Engineer: The target is a tetratricopeptide repeat-containing protein from Tessaracoccus bendigoensis, and the binder is a 64-residue minibinder.

Target sequence: MPVYERIGDTRSRAVTMGKIADILARQGQVVEALSLWLEALPVFESIQEPFSIGFAAIRIAQLQHFADEDSAARISLDKAESAFSSVDNADGVAACQKLRRAWFEER

Starting design: MASRRARRRARRLRKFLEADKELGEIFLEILKNAEKRGQPVNPSTRKWFEERVQEYIEAYREAQ

Folding the sequences together gives this model.
């Protein structure tokens, strides 16, 4: 078994948590889904992968918004925007701004 | 009465799955444009999101 797989085990585990979390969310188990995504996000932060941080944070924000926890959702969305901004990804920043408008300003 | 509750739950699920599909499409566009701009994305990260977009599309289609 390749030794480098141990270096990637933490990332692979976080990816797997996201997959399971999305299955749970589609089954209506939002609390469990959020718990797994919230465990995965620090892993992506620790390995400094801005795209993974941004995607995970957007997903967390979506689940929080679905659960009517908009204060938390705004914080998560701000984190996602910061992650995409840190690498000058304008599309990621624009996506966060679009979601913020759709979720918090069109009501 | 029971049918009203079931319809409301089904409507919430469909809205959630539609949002999932739209988010997946947004993720793909972010990845594609990052590559066009020379902002390479880790291959494992790209594969992860491509797989997730497919899963979102399949879930949405099955809920139709």
């Amino acid at each position: 078994m390749p030794v480098y797989e141990r270096i990637g085990d933490t990332r692979s585990r976080a990816v797997t948590m996201g997959k399971i979390a999305d299955i749970l969310a589609r089954q209506g188990q939002v609390v469990e889904a959020l718990s797994l995504w919230l465990e995965a996000l620090p892993v992506f932060e620790s390995i400094q992968e801005p795209f993974s941080i941004g995607f995970a944070a957007i997903r967390i924000a979506q689940l929080q918004h679905f659960a009517d926890e908009d204060s938390a959702a705004r914080i998560s969305l701000d984190k996602a925007e910061s992650a995409f901004s840190s690498v000058d990804n304008a599309d990621g920043v624009a996506a966060c701004q679009k979601l913020r408008r759709a979720w918090f300003e069109e009501r | 009465m029971a049918s009203r509750r079931a319809r409301r739950r089904a409507r919430r699920l469909r809205k959630f799955l539609e949002a999932d599909k739209e988010l997946g499409e947004i993720f793909l566009e972010i990845l594609k444009n990052a590559e066009k701009r020379g902002q390479p994305v880790n291959p494992s990260t790209r594969k992860w999101f491509e797989e997730r977009v497919q899963e979102y599309i399949e879930a949405y289609r099955e809920a139709q």

What is the site like?

Analyst: It is mostly helical. The target offers hydrophobic side chains such as Trp37, Phe51, Phe55, Ile58 and Phe66, among polar ones such as Asp22, Arg26, Arg59, Gln62 and Asp91. The binder meets them with two helices and the loop between. Every structure and outcome here is a computed prediction, with no laboratory measurement behind it.

Engineer: Each round makes one change to the reference, the best design so far. What comes of the binder's phenylalanine 49 to glutamine, in helix 2?

Analyst: The variant is a better predicted binder and becomes the reference. The ring lay against the target's Ser52 and Phe55, and glutamine keeps only Phe55. Meanwhile the binder's Leu23 and Phe27 gain packing on the target's Arg59, so the benefit may come from how helix 1 settles.

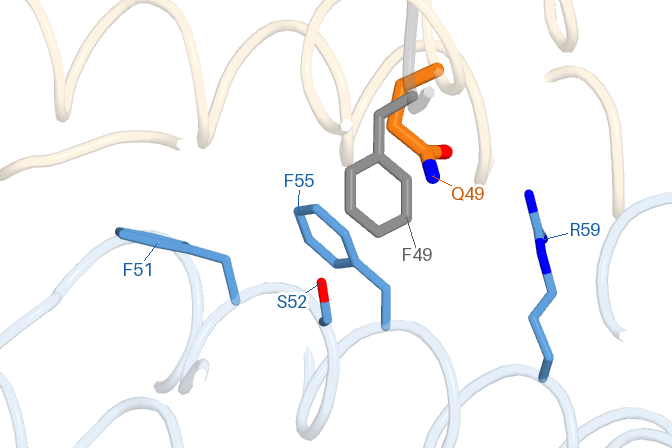
Phenylalanine 49 to glutamine near the target's Ser52 and Phe55, with the old side chain gray, the new one orange and target residues blue. Here and below, any dashes link polar atoms that lie close in one sampled model; only those that persist from model to model count as bonds in the text.

Engineer: And phenylalanine 16 to threonine, in helix 1?

Analyst: That is computed to be unfavorable. Phenylalanine spans the target's Ala25, Gln62, Leu63 and Phe66, whereas threonine only grazes Ala25 and Phe66. It is probably too short and polar to cover this patch.

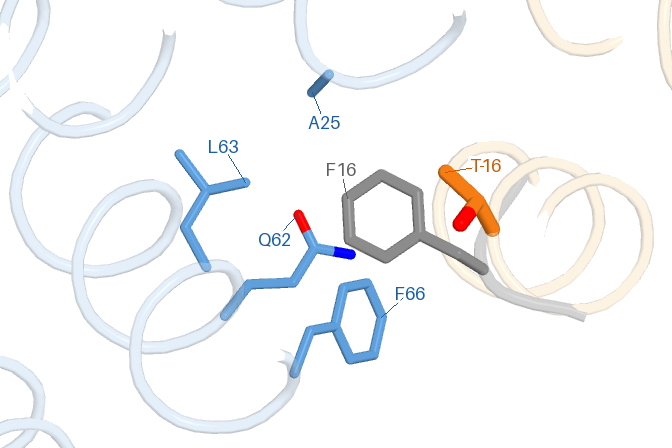
Phenylalanine 16 to threonine, with the target's Ala25, Gln62, Leu63 and Phe66.

Engineer: What about tryptophan 48 to phenylalanine, in helix 2?

Analyst: It gives a poorer predicted binder. The smaller ring holds the target's Gly18, Lys19 and Trp37 but loses Val15 and Phe44, suggesting that this surface needs tryptophan's breadth. The binder's Arg37 also loses its salt bridge to the target's Asp91.

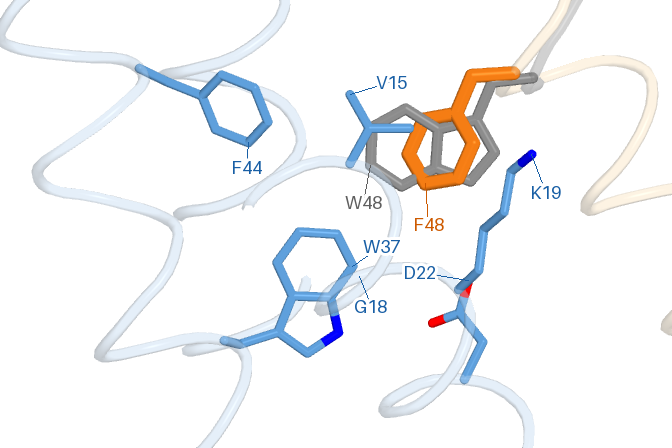
Tryptophan 48 to phenylalanine, with the target's Val15, Gly18, Lys19, Trp37 and Phe44.

Engineer: How does leucine 31 to valine fare, in helix 1?

Analyst: The change is computed to be neutral, so the reference stays. Leucine touches the target's Phe51 and Phe55, and the shorter valine reaches only Phe55. The Phe51 contact appears dispensable from this position.

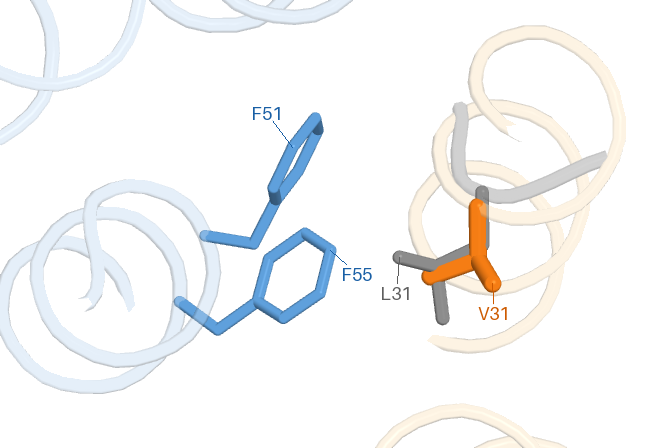
Leucine 31 to valine, with the target's Phe51 and Phe55.

Engineer: In the same helix, aspartate 20 to serine?

Analyst: This is a far better predicted binder, and the new reference. A salt bridge to the target's Arg59 gives way to a hydrogen bond with its Gln62, and helix 2 gains contacts with the target's Asp22, Arg26 and Trp37. Burying a carboxylate is costly even beside arginine, so a small neutral side chain may fit more easily.

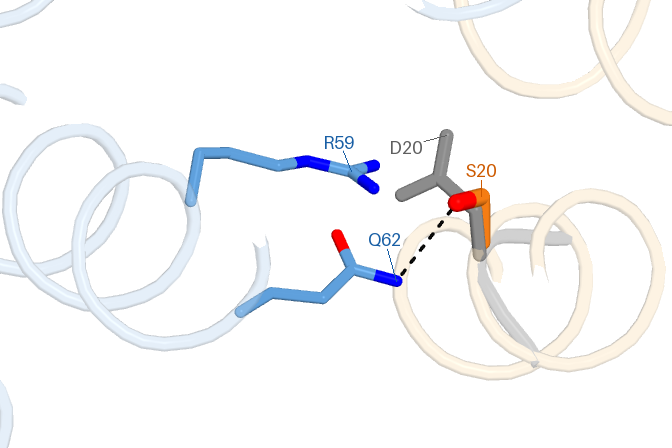
Aspartate 20 to serine, with the target's Arg59 and Gln62.

Engineer: One helical turn along, leucine 23 to arginine?

Analyst: The result is a poorer predicted binder. Like leucine, arginine packs against the target's Ile58 and Arg59, and it adds a hydrogen bond to Gln62. But it brings positive charge close to that same Arg59, and repulsion probably outweighs the new bond.

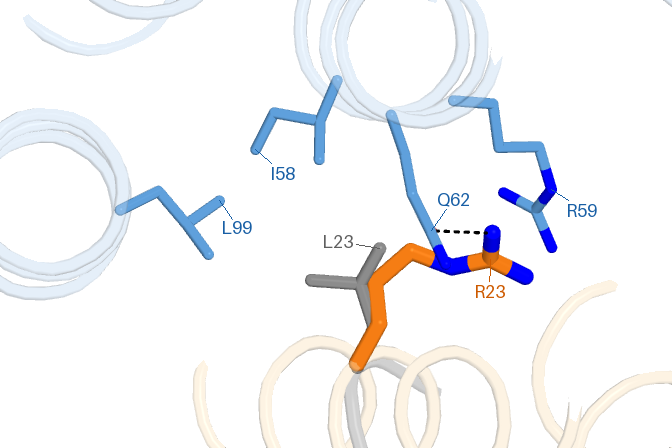
Leucine 23 to arginine, with the target's Ile58, Arg59 and Gln62.

Engineer: In the loop, what does valine 41 to isoleucine do?

Analyst: Predicted binding is about the same, and valine stays. Both side chains rest on the target's Phe51, and the extra carbon finds no new partner.

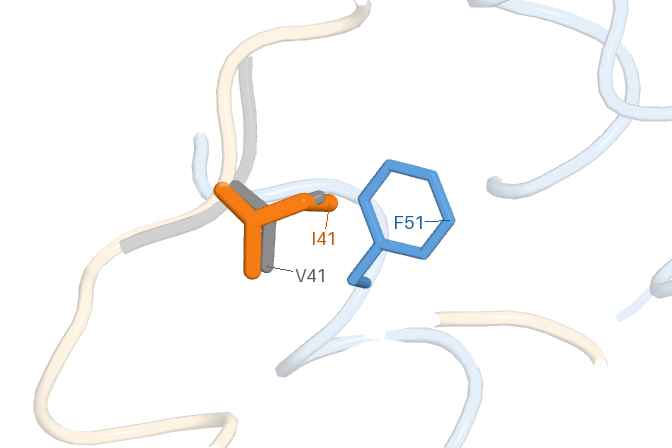
Valine 41 to isoleucine, with the target's Phe51.

Engineer: Back in helix 1, serine 20 to glutamine?

Analyst: That is computed to be strongly unfavorable. Serine's hydrogen bond to the target's Gln62 is replaced by hydrogen bonds and packing with Arg59, and the binder's Phe16 also loses Gln62. Since serine outdoes both aspartate and glutamine, the position seems to reward small size more than extra bonds.

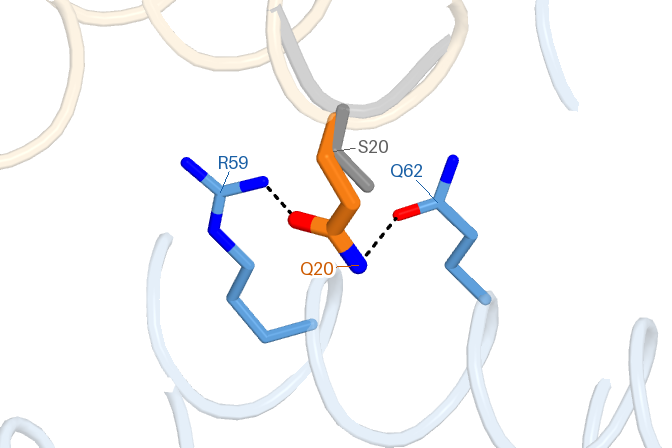
Serine 20 to glutamine, with the target's Arg59 and Gln62.

Engineer: How about alanine 59 to isoleucine, in the binder's helix 2?

Analyst: It makes a poorer predicted binder. Either residue touches the target's Arg26, but with isoleucine the binder's Glu55 stops packing there and its Tyr56 loses a hydrogen bond to the target's Asp22. The branched side chain may crowd its neighbours out of place.

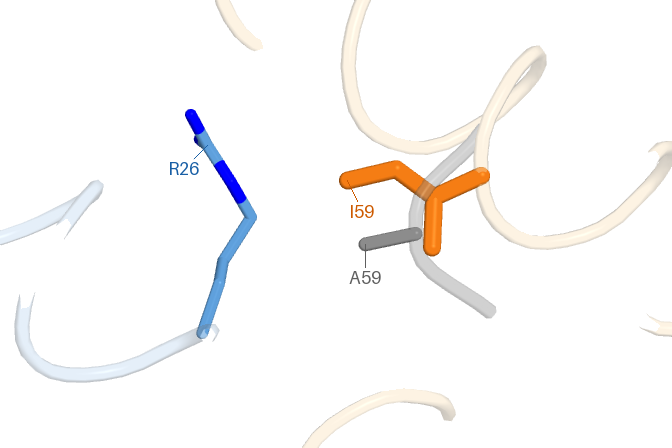
Alanine 59 to isoleucine, with the target's Arg26.

Engineer: What happens with leucine 23 to glutamine, in helix 1?

Analyst: The change is computed to be unfavorable. Glutamine keeps the target's Ile58 but gives up packing on Arg59. As arginine also fares poorly, a polar end group seems ill suited to this spot, charged or not.

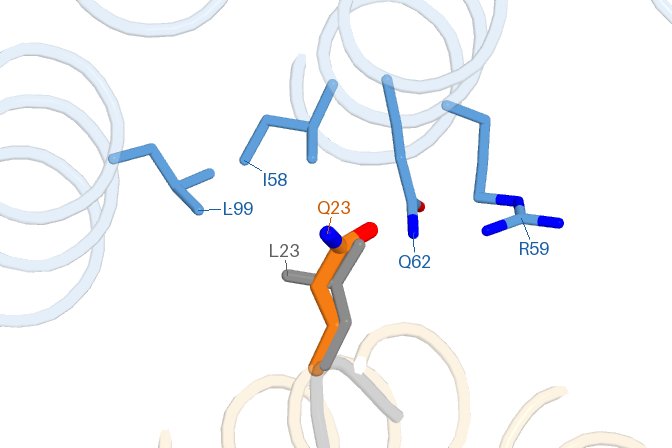
Leucine 23 to glutamine, with the target's Ile58 and Arg59.

Engineer: And the binder's arginine 37 to glutamine, at the end of helix 1?

Analyst: It is computed to make little difference and is not kept. The salt bridge to the target's Asp91 disappears, and glutamine finds no lasting partner. That ion pair may contribute little, as is common where water competes for the charges.

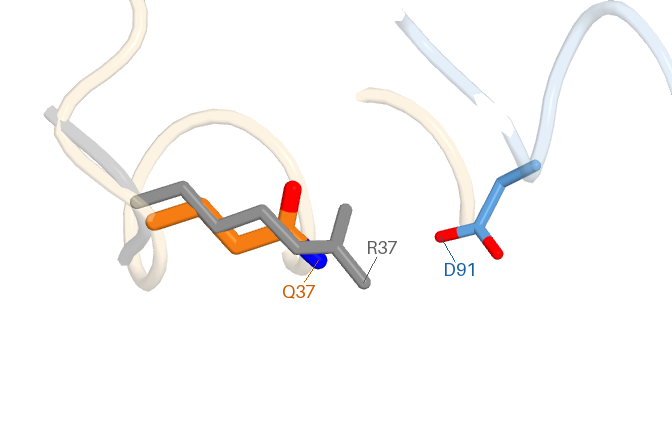
Arginine 37 to glutamine, with the target's Asp91.

Engineer: What of leucine 23 to phenylalanine?

Analyst: That yields a much poorer predicted binder. The ring keeps the target's Ile58 but trades Arg59 for Phe55. The binder's Phe27 shifts from the target's Ile58 and Arg59 toward Phe51 and Phe84, and the binder's Ser20 loses its hydrogen bond. Being hydrophobic is apparently not enough when the shape displaces neighbours.

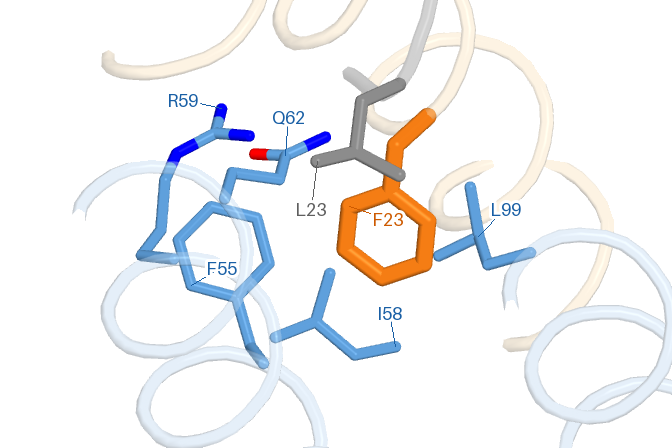
Leucine 23 to phenylalanine, with the target's Phe55, Ile58 and Arg59.

Engineer: Later in helix 1, alanine 34 to leucine?

Analyst: This is computed to be highly unfavorable. Both residues contact the target's Phe51, but with leucine the binder's Leu23 and Phe27 come off the target's Arg59, and the binder's Ile30 comes off Phe55. The added bulk probably props the helix away from the surface.

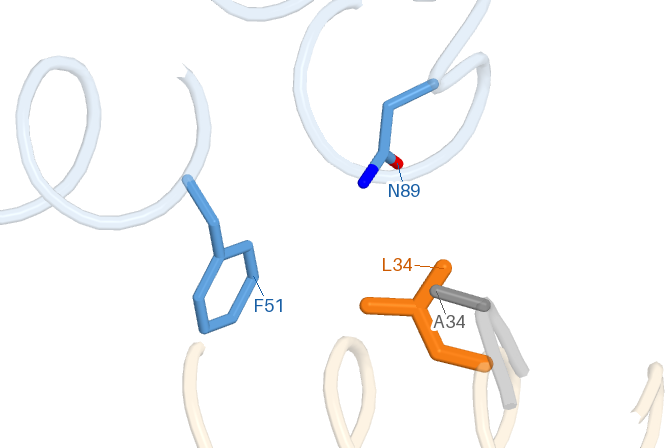
Alanine 34 to leucine, with the target's Phe51 and Asn89.

Engineer: What about proline 40 to tyrosine, in the loop?

Analyst: The variant is neither a better nor a poorer predicted binder, and proline stays. Each residue just brushes the target's Phe51, so the position seems peripheral.

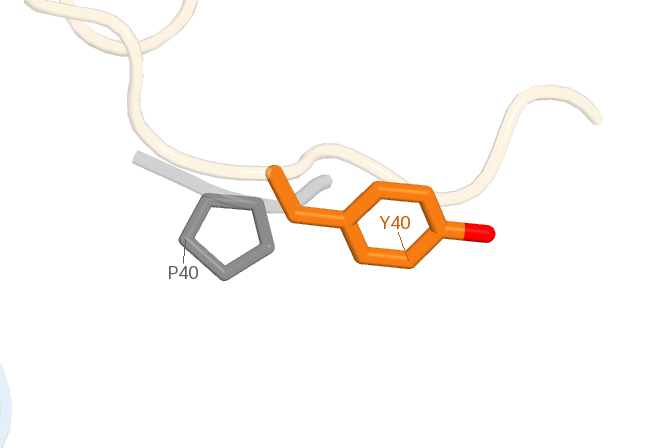
Proline 40 to tyrosine, with no target residue close enough to be drawn.

Engineer: And leucine 31 to proline, within helix 1?

Analyst: It is a far poorer predicted binder. Leucine's packing on the target's Phe51 and Phe55 dwindles to a faint touch on Phe55. Valine shows that some loss is tolerated, so the likelier problem is the backbone: proline cannot donate a helical hydrogen bond and tends to bend a helix.

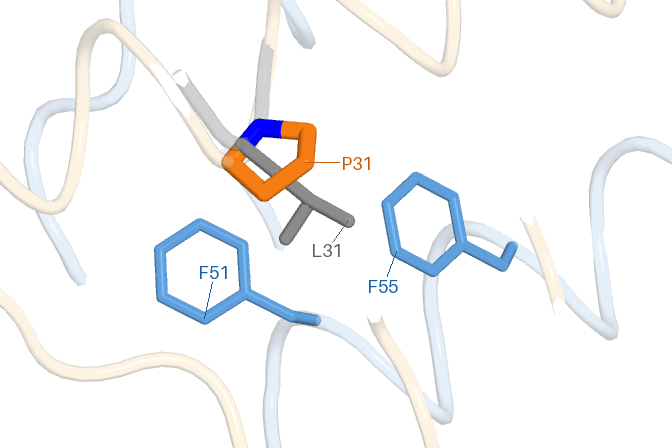
Leucine 31 to proline, with the target's Phe51 and Phe55.

Engineer: A turn earlier, phenylalanine 27 to tyrosine?

Analyst: That is computed to be unfavorable. The ring still lies on the target's Phe55 and Ile58, and tyrosine adds a hydrogen bond to the Phe55 backbone. However, both it and the binder's Leu23 lose the target's Arg59. Accommodating the hydroxyl may cost more than the bond returns.

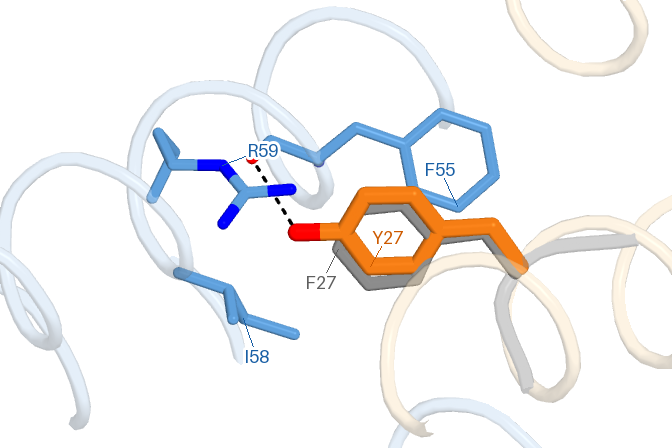
Phenylalanine 27 to tyrosine, with the target's Phe55, Ile58 and Arg59.

Engineer: In helix 2, how does glutamine 49 to tryptophan fare?

Analyst: It gives a better predicted binder, which becomes the reference. Glutamine touches only the target's Phe55, while tryptophan also packs against Trp37, Ser52 and Ala56 and hydrogen bonds to Ser52. Phenylalanine ranks below glutamine here, so the gain probably reflects the indole's reach and polar nitrogen more than aromatic character alone.

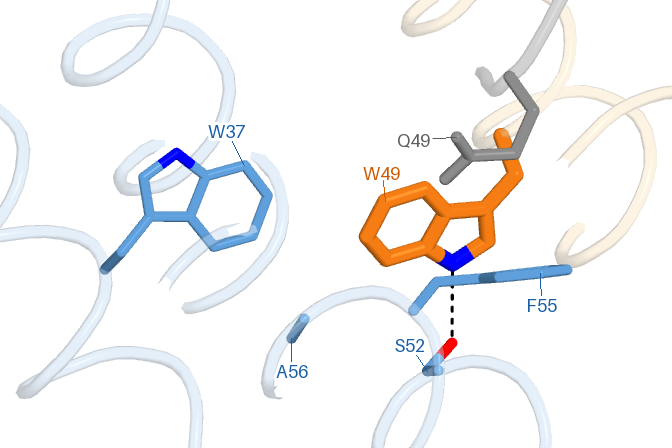
Glutamine 49 to tryptophan, with the target's Trp37, Ser52, Phe55 and Ala56.

Engineer: What does leucine 23 to isoleucine do, in helix 1?

Analyst: The change is computed to be neutral, and leucine stays. In this reference it packs on the target's Ile58, Arg59, Gln62 and Leu99. Isoleucine keeps Ile58 and Gln62 and reaches Trp103 in place of the others. An aliphatic side chain of this size seems to be what matters.

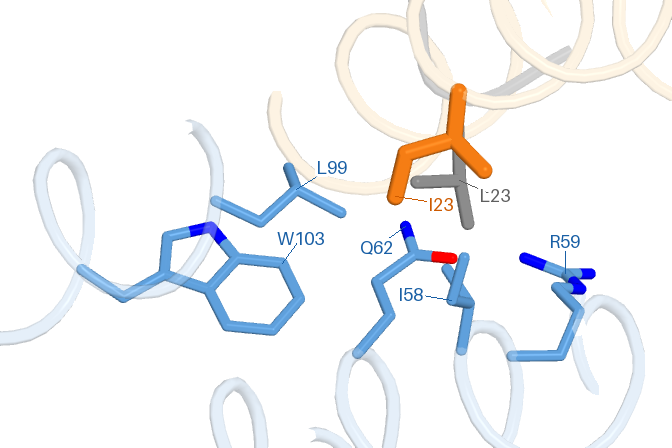
Leucine 23 to isoleucine, with the target's Ile58, Arg59, Gln62, Leu99 and Trp103.

Engineer: And phenylalanine 16 to leucine, in the same helix?

Analyst: Predicted binding is essentially unchanged, so phenylalanine stays. Leucine gives up the target's Ala25, Gln62 and Leu63 but packs on Phe66, which threonine only grazes. Firm hydrophobic contact with that ring may be enough.

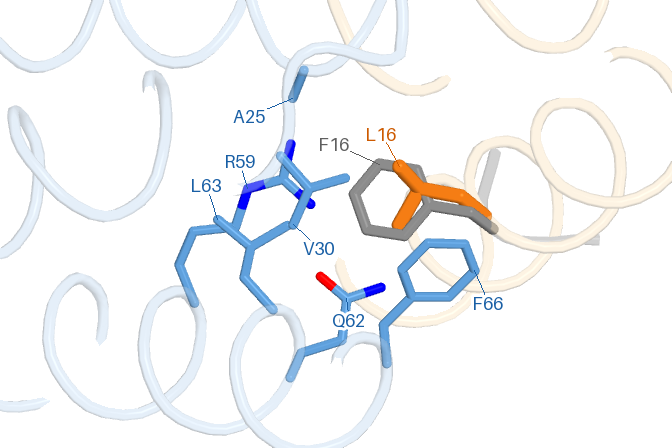
Phenylalanine 16 to leucine, with the target's Ala25, Gln62, Leu63 and Phe66.

Engineer: Which design comes out best overall?

Analyst: The one carrying aspartate 20 to serine and phenylalanine 49 to tryptophan, the latter by way of glutamine. It is a far better predicted binder than the start, with a confidently modelled interface.

Final design: MASRRARRRARRLRKFLEASKELGEIFLEILKNAEKRGQPVNPSTRKWWEERVQEYIEAYREAQ

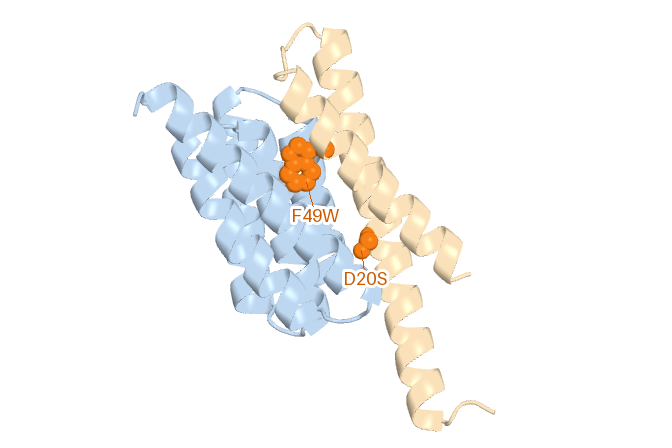
The whole final complex, with the target pale blue, the binder pale orange and side chains that differ from the start as orange spheres.

Engineer: So what does this target want from a binder?

Analyst: The predictions favor hydrophobic side chains matched to the space available. In the binder's helix 1, that means phenylalanine or leucine at 16 against the target's Phe66, leucine or isoleucine at 23 against its Ile58, and phenylalanine at 27 against its Phe55 and Ile58. In helix 2, they favor tryptophan at both 48 and 49, around the target's Trp37.

They also favor keeping some binder positions small: serine at 20, beside the target's Arg59 and Gln62, and alanine at 34 and 59, facing its Phe51 and Arg26 respectively. Binder positions 37, 40 and 41 tolerate the changes tried, and 31 accepts valine.

They disfavor threonine at binder position 16, bulk at the small positions, polar residues or phenylalanine at 23, a hydroxyl at 27 and proline at 31. An extra hydrogen bond or salt bridge does not by itself improve predicted binding, and it seems to matter less than a fit that leaves the neighbouring residues well seated.